The target is the flagellar protein FlgN from Clostridium.

Target sequence: MINKLTQIIENEEIALKELLGLFEIQYKMIMEKDVFGLEGLVDKLNNCNKKIAGEEVKRRQLIGKQSIKDILKSANDEKLNKSYEEIQKTLNEVIFQKETNEMLLKQQIMFNNQMLNIMNPNREMKTYNSYGNLRR

Starting binder: MSSLGRYLERQASAPRDPDSPEMKQARLLAALLEMDKPDDPALAREIARAYGIDPAKYDYSAQ

Folding the sequences together gives this model.
């Protein structure tokens, strides 16, 4: 179990690093307003998410209802502990970049809605409020 | 309406679709953020369903 768990976490962290790279590319495309590039990222993001999801399903099947923290404590395995530390670090970097990209998109959506309202003031503007509350 | 404007409106609509790539990713990352808690088997089933993953291909615990 410990060796399989370590391998799964390492594979999942590698896939998370791929996602981080795609989010960094996405950030640049948002800043450059590269719509064609942004559309081209959709499949790459989906494929990367599927890789991460596959490893996460494997991890959950392997450990069942156990807590990974309890397994780390009881096993006290150096490779497992390191793999957990690395995936936590990479996950935090992914979340930060994802939230950064979302903030930039919300700003551009807000600006686009304001410009459309200026050109046609009778437009309904409900979509912006939904996005303003999506900071979870 | 510019092509950027159409892209942005599509992105604004994505959260209303629970099967959108963005919502599936958000649930996946939320599950990873809960890694230090006891796992919920229902989450594994929902992740597998969301991404078309056959758990039998990856069953390390059974055989």
């Amino acid at each position: 179990m410990i060796n399989k768990l370590t391998q799964i976490i390492e594979n999942e962290e590698i896939a998370l690093k791929e996602l981080l790279g795609l989010f960094e590319i996405q950030y640049k495309m948002i800043m450059e307003k590269d719509v064609f590039g942004l559309e081209g990222l959709v499949d790459k993001l989906n494929n990367c998410n599927k890789k991460i999801a596959g490893e996460e399903v494997k991890r959950r099947q392997l450990i069942g209802k156990q807590s990974i923290k309890d397994i780390l404590k009881s096993a006290n395995d150096e490779k497992l502990n390191k793999s957990y530390e690395e995936i936590q670090k990479t996950l935090n970097e992914v979340i930060f970049q994802k939230e950064t990209n979302e903030m930039l998109l919300k700003q551009q959506i807000m600006f686009n809605n304001q410009m459309l309202n200026i050109m046609n003031p009778n437009r309904e503007m409900k979509t912006y409020n939904s996005y303003g509350n999506l900071r979870r | 309406m510019s092509s950027l404007g159409r892209y942005l409106e599509r992105q604004a609509s994505a959260p209303r679709d629970p099967d959108s790539p963005e919502m599936k990713q958000a649930r996946l990352l939320a599950a990873l953020l809960e890694m230090d808690k006891p796992d919920d088997p229902a989450l594994a089933r929902e992740i597998a369903r969301a991404y078309g993953i056959d758990p039998a291909k990856y069953d390390y615990s059974a055989q």

Every structure and binding outcome here is a computed prediction, not a measurement.

## Variant 1: D39E

The binder's loop residue D39 forms a salt bridge with the target's R60. Is predicted binding lower or higher after D39E?

Neither; it is essentially the same. The longer glutamate pairs with both R59 and R60 of the target and reaches its I63 and K65, but these additions bring no clear benefit. The starting design remains the running best.

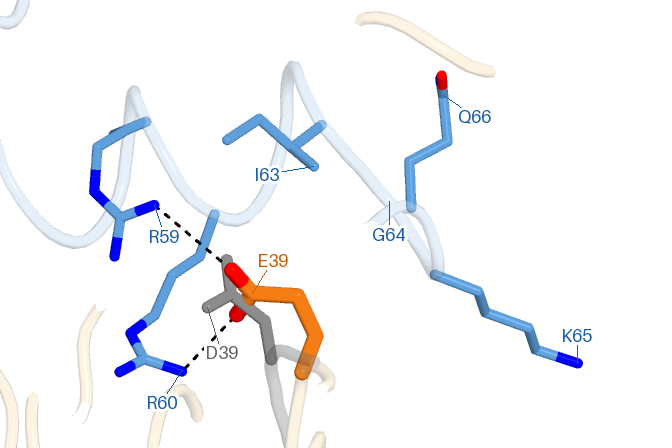
D39E is shown with the old side chain in gray, the new one in orange, and target residues including R59, R60, I63 and K65 in blue. Throughout, dashed lines are the polar contacts of just the one model drawn; a bond that most other predictions lack is treated as absent in the text.

## Variant 2: D39N

Following D39N, which removes the charge that pairs with the target's R60, how does the binder compare with the running best?

It is predicted to bind better, and D39N is carried forward. The asparagine hydrogen-bonds to the target's R60 side chain and its backbone at R60 and G64, rests against I63 and K65, and makes a backbone link to Q66. An amide can donate hydrogen bonds, so it may suit the backbone carbonyls here better than either acid does.

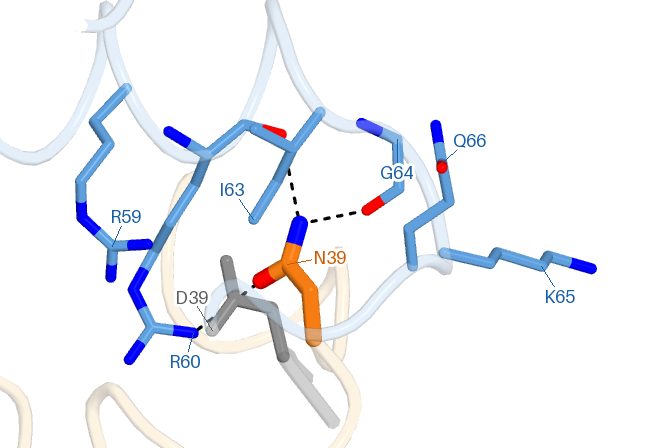
D39N is shown beside target residues R60, I63, G64, K65 and Q66.

## Variant 3: I47D

I47, on the binder's third helix, lies against the target's A53 and V57. Is binding gained or reduced with I47D?

Reduced, the model predicts, so I47 stays. The aspartate forms a salt bridge with the target's R60, but the nonpolar contacts vanish, and binder residues A31 and N39 each lose a hydrogen bond to that arginine. The charge pair probably cannot repay these losses.

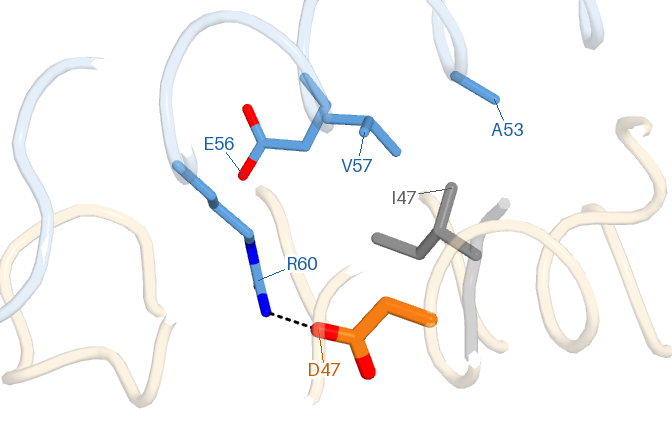
I47D is shown with target residues A53, E56, V57 and R60.

## Variant 4: L29Y, A31L and M35L

On the binder's second helix, L29 meets the target's V94, I95 and K98, and the A31 backbone hydrogen-bonds to target R60. In the next loop, M35 sits among the target's R59, I68, Y84 and I87. Is binding lower or higher after L29Y, A31L and M35L?

Predicted binding is far lower, and the swaps are dropped. The binder docks differently, with Y29 on target I109, L31 on target E39, and L35 on target L38 and V42. Added bulk and altered shape may spoil the original fit, though no single swap can be blamed.

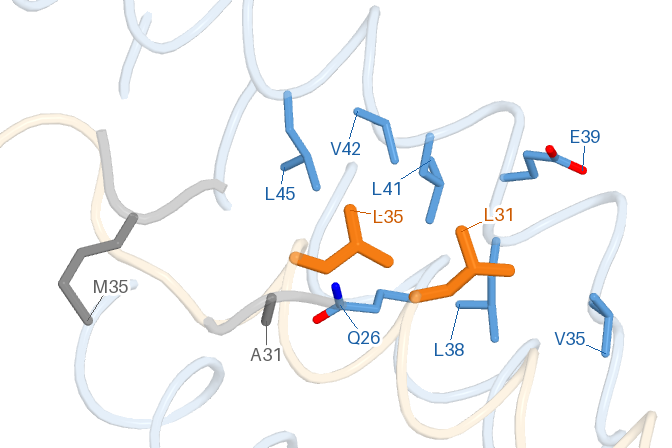
An overlay shows M35L and A31L with target residues including L38, E39 and V42.

## Variant 5: P55A

The backbone of binder loop residue P55 hydrogen-bonds to the target's Q61. How does P55A compare with the running best?

It is expected to bind comparably and is not kept. Alanine makes the same backbone bond, which suggests that this contact does not need the proline ring.

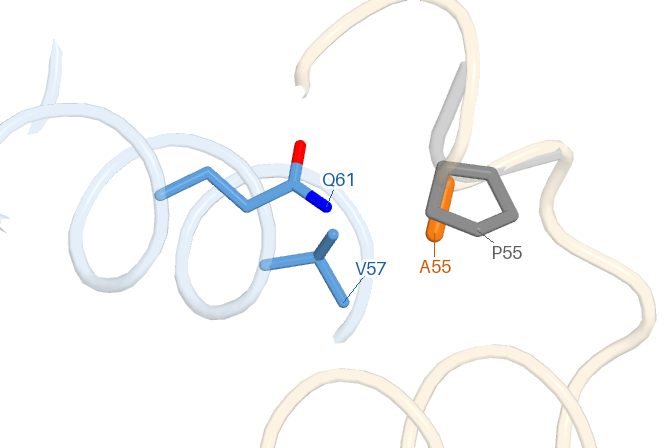
P55A is shown near target residues V57 and Q61.

## Variant 6: R16S

R16, on the binder's first helix, has no lasting contact with the target. Is predicted binding gained or reduced with R16S?

Neither; it is about the same, and R16 stays. Serine also finds no partner, which probably explains the tolerance. The backbone bond between binder N39 and target Q66 disappears at no evident cost.

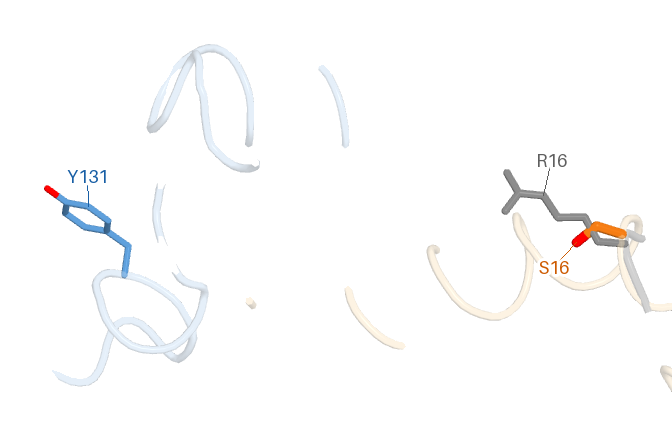
R16S is shown with target residue Y131.

## Variant 7: L43V, A44T and P55L

L43 and A44, on the binder's third helix, both touch the target's R60, while its P55 backbone bonds to target Q61. Is binding lower or higher after L43V, A44T and P55L?

Higher in the model, and all three swaps join the running best. V43 and T44 stay against the target's R60, with T44 adding a hydrogen bond, while L55 only grazes target V57 and Q61. The binder's I53 and Y58 gain contact with target V57 and Q61, respectively, and its L28, A31 and L32 lose some contact. The threonine hydroxyl plausibly helps, but the gain can only be assigned to the set.

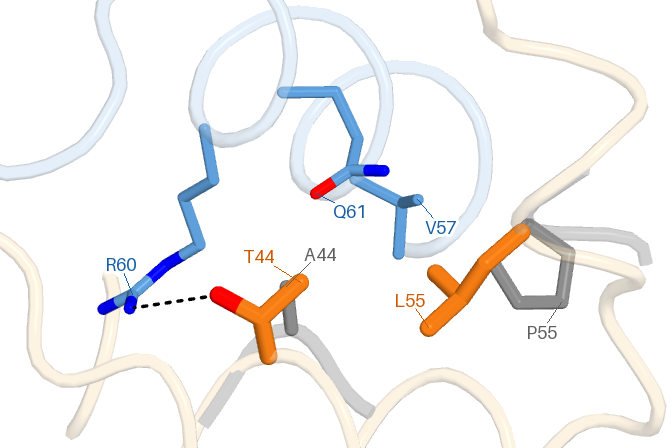
A44T and P55L are shown with target residues V57, R60 and Q61.

## Variant 8: L55V

The binder's L55 skims the target's V57 and Q61. Following L55V, how does the binder compare with the running best?

Its predicted binding is comparable, and L55 remains. Valine brushes the same residues just as lightly, so side-chain length seems to matter little here.

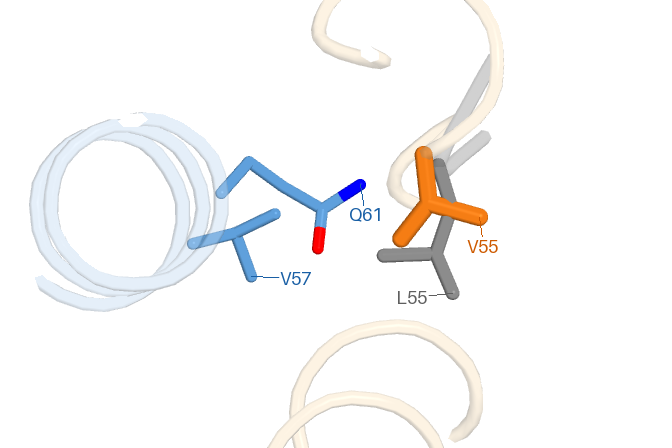
L55V is shown beside target residues V57 and Q61.

## Variant 9: L8I

L8, on the binder's first helix, rests against the target's Q108, I109 and N112. Is binding gained or reduced with L8I?

Neither, by prediction, so L8 stays. Isoleucine keeps target Q108 and I109 but loses N112, while binder S3 meets target V35 and binder P21 meets target N46. A similar nonpolar side chain appears to serve about equally well.

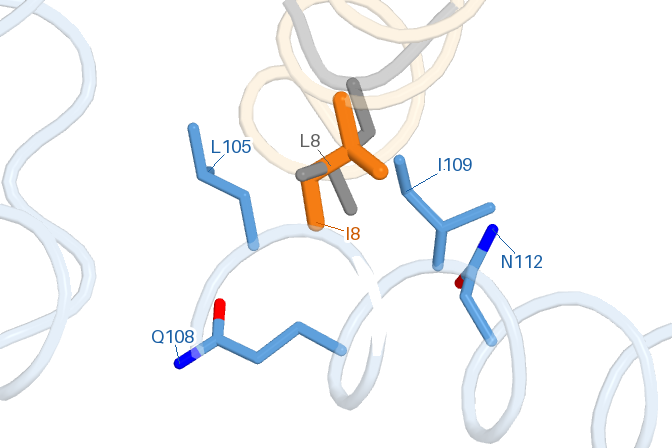
L8I is shown with target residues L105, Q108, I109 and N112.

## Variant 10: D36W

D36, in the loop after the binder's second helix, touches the target's K69. Is binding lower or higher after D36W?

It is predicted to be far lower, and the swap is discarded. The variant cannot be placed reliably on the target, so its contacts offer no explanation. One possibility is that this loop cannot accommodate a large ring in place of a small acid.

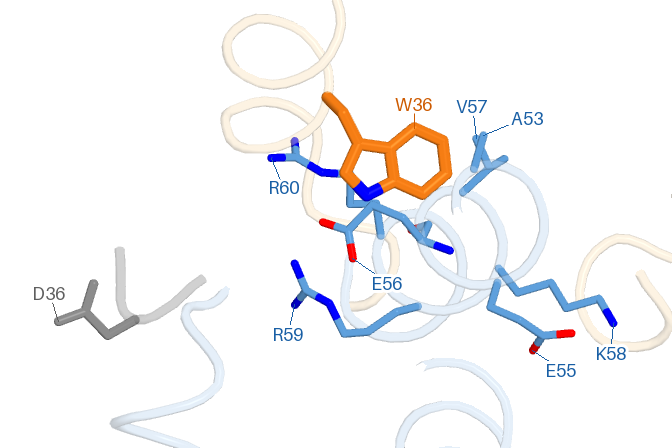
An overlay shows D36W with target residues including E56, V57, R59 and R60.

## Variant 11: L28V, N39W and P41W

The binder's second-helix L28 contacts target I52 and A53. Its N39 lies against target R60 and I63 and bonds to the G64 backbone, and its third-helix P41 grazes target K65. How does a variant with L28V, N39W and P41W compare with the running best?

It is expected to bind far worse, and none of the swaps is kept. The binder takes another pose, with V28 on target V35 and E39, W39 among target L16, L19, I52, L91 and K98, and W41 along target I95, K98, E99 and E102. The tryptophans may not fit the original arrangement, but their effects cannot be separated from that of L28V.

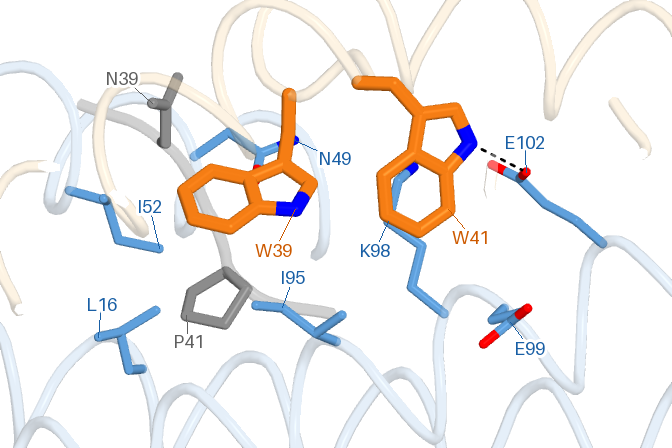
An overlay shows N39W and P41W with target residues including L16, I52, K98 and E102.

## Variant 12: L4G, N39R and A48G

The binder's first-helix L4 touches target K33 and V35, its N39 engages target R60, I63 and G64, and its third-helix A48 brushes target V57. Is binding gained or reduced with L4G, N39R and A48G?

Neither; computed binding hardly moves, and the running best stands. G4 only skims target V35, R39 rests on target R60 and G64 without the hydrogen bond, and G48 has no stable contact. New contacts from binder L28 to target N49, and from binder L55 to target V57 and Q61, may offset the losses.

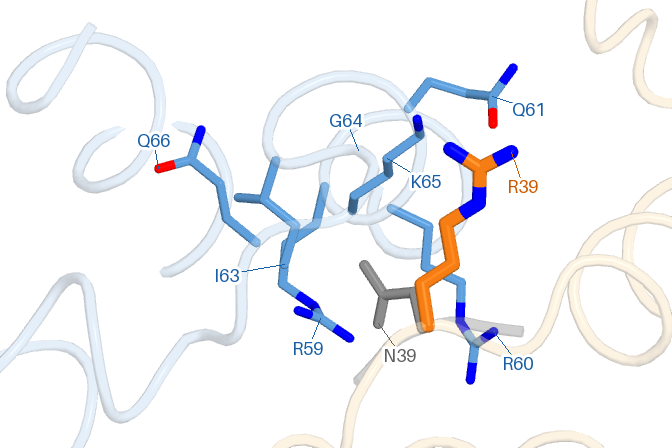
N39R is shown with target residues including R60, I63 and G64.

## Variant 13: L8F

Is predicted binding lower or higher after L8F, which replaces the binder leucine facing the target's Q108, I109 and N112?

It is essentially the same, and L8 is retained. The ring lies on the target's L105 and I109. Leucine, isoleucine and phenylalanine all reach I109, suggesting that nonpolar cover matters more here than exact shape.

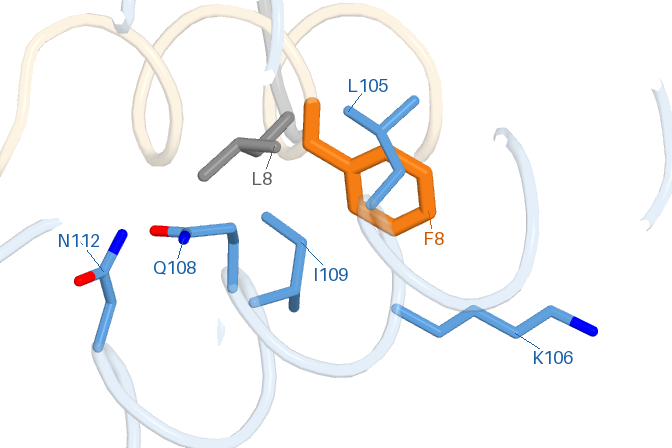
L8F is shown with target residues including L105, Q108, I109 and N112.

## Variant 14: Y60W

Y60, in the binder's terminal loop, contacts the target's K4, Q61 and L62. Following Y60W, how does the binder compare with the running best?

It binds comparably in the model, so Y60 stays. Tryptophan keeps the target's K4 and L62 and trades Q61 for K58, apparently an even exchange.

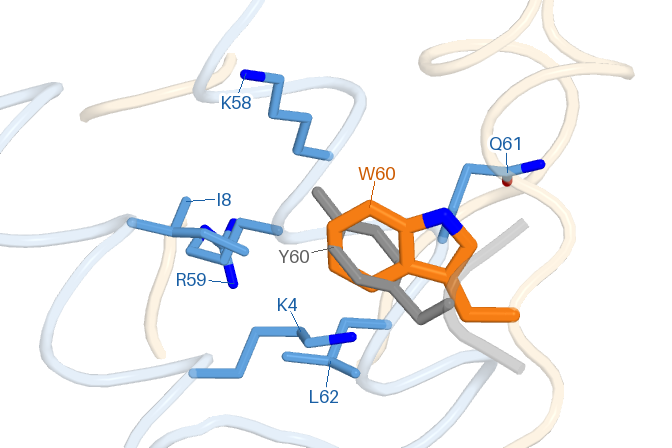
Y60W is shown with target residues including K4, K58, Q61 and L62.

## Variant 15: L8V, D40P and Y51Q

The binder's L8 touches target Q108, I109 and N112, the backbone of its loop residue D40 bonds to target R60, and its third-helix Y51 covers target N49, K50 and A53. Is binding gained or reduced with L8V, D40P and Y51Q?

Predicted binding is greatly reduced, and the swaps are dropped. The binder shifts: V8 keeps only target I109, P40 has no lasting contact, and Q51 just reaches target A53 and V57. Binder N39 also loses target I63, and binder V43 and T44 lose interactions with target R60. Smaller side chains and a stiffer loop could each contribute, but their shares are unknown.

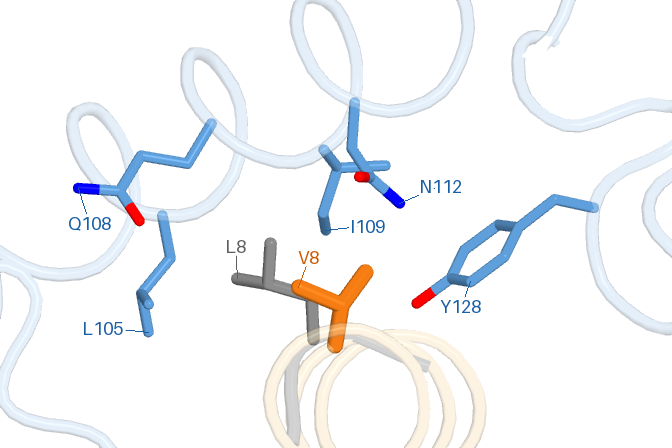
L8V is shown with target residues including Q108, I109 and N112.

## Variant 16: K37R

The binder's loop residue K37 makes only glancing contact with the target's Q66 and S67. Is modelled binding lower or higher after K37R?

Neither, and K37 remains. Arginine has the same charge and the same faint contacts, so the target probably sees little difference.

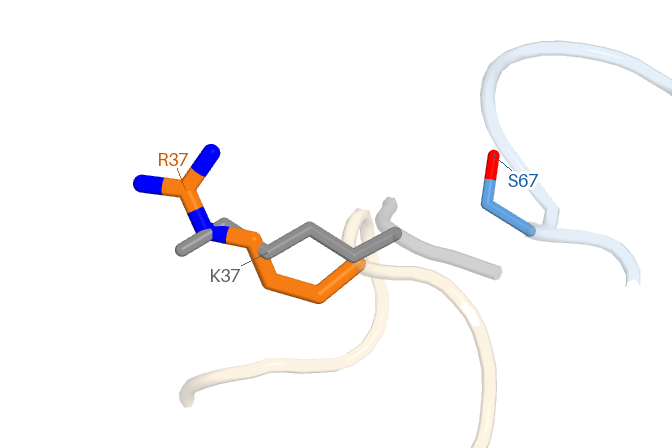
K37R is shown beside target residue S67.

## Variant 17: V43D

The binder's V43 leans on the target's R60. How does V43D compare with the running best?

Its expected binding is similar, and V43 stays. Despite its opposite charge, the aspartate scarcely reaches the target's R60 and forms no salt bridge. The binder's I47 now touches that arginine, which may compensate.

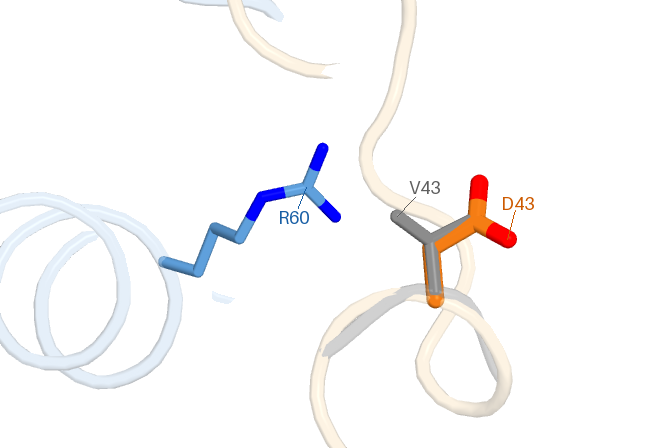
V43D is shown beside target residue R60.

## Variant 18: P15W

P15, on the binder's first helix, makes no consistent contact with the target. Is binding gained or reduced with P15W?

Gained, according to the prediction, and the swap is kept. Tryptophan settles against the target's E102, L105, K106 and I109. Its broad ring probably helps by covering the leucine, the isoleucine and the carbon stretches of their charged neighbors, a surface that proline does not reach.

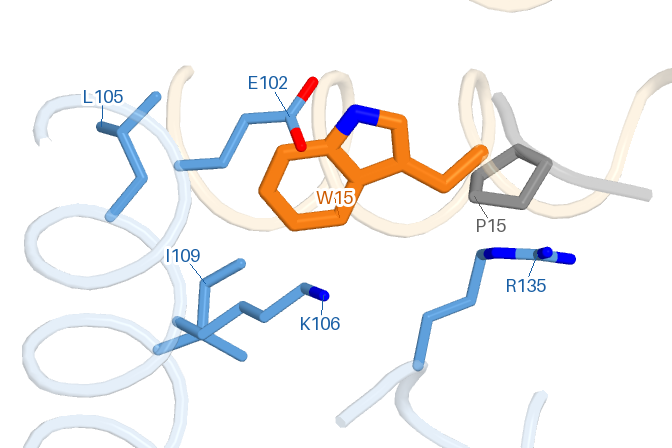
P15W is shown with target residues including E102, L105, K106 and I109.

## The overall best

Which design comes out on top? Variant 18, carrying P15W, D39N, L43V, A44T and P55L, is predicted to bind far better than the start, and its interface is modelled with confidence.

Final binder: MSSLGRYLERQASAWRDPDSPEMKQARLLAALLEMDKPNDPAVTREIARAYGIDLAKYDYSAQ

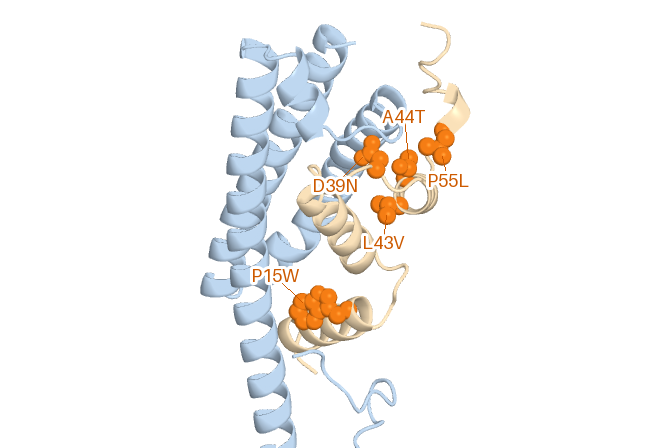
The whole final complex is shown with the target in pale blue, the binder in pale orange, and the side chains that differ from the start as orange spheres.

## What does this target want from a binder?

The predictions favor a broad nonpolar face. The binder's L28, L29, L32, L33 and M35 cover a target surface that includes L16, I52, I68, I87, L91 and I95, while the binder's I47 and Y51 cover the area around target A53 and V57. Of these binder positions, only 47 is tested alone, and it prefers isoleucine to aspartate.

On the binder's first helix, they favor tryptophan at 15 against target L105 and I109, with leucine, isoleucine or phenylalanine at 8. Near the target's R60, they favor a neutral amide over an acid at binder position 39, together with V43, T44 and L55 as a set. Binder positions 16, 37, 43, 55 and 60 tolerate the single swaps tried.

The predictions argue against trading nonpolar contact for a salt bridge at binder position 47, and against tryptophan at 36. They also disfavor the combined swaps at 29, 31 and 35, at 28, 39 and 41, and at 8, 40 and 51, each of which moves the binder from its pose.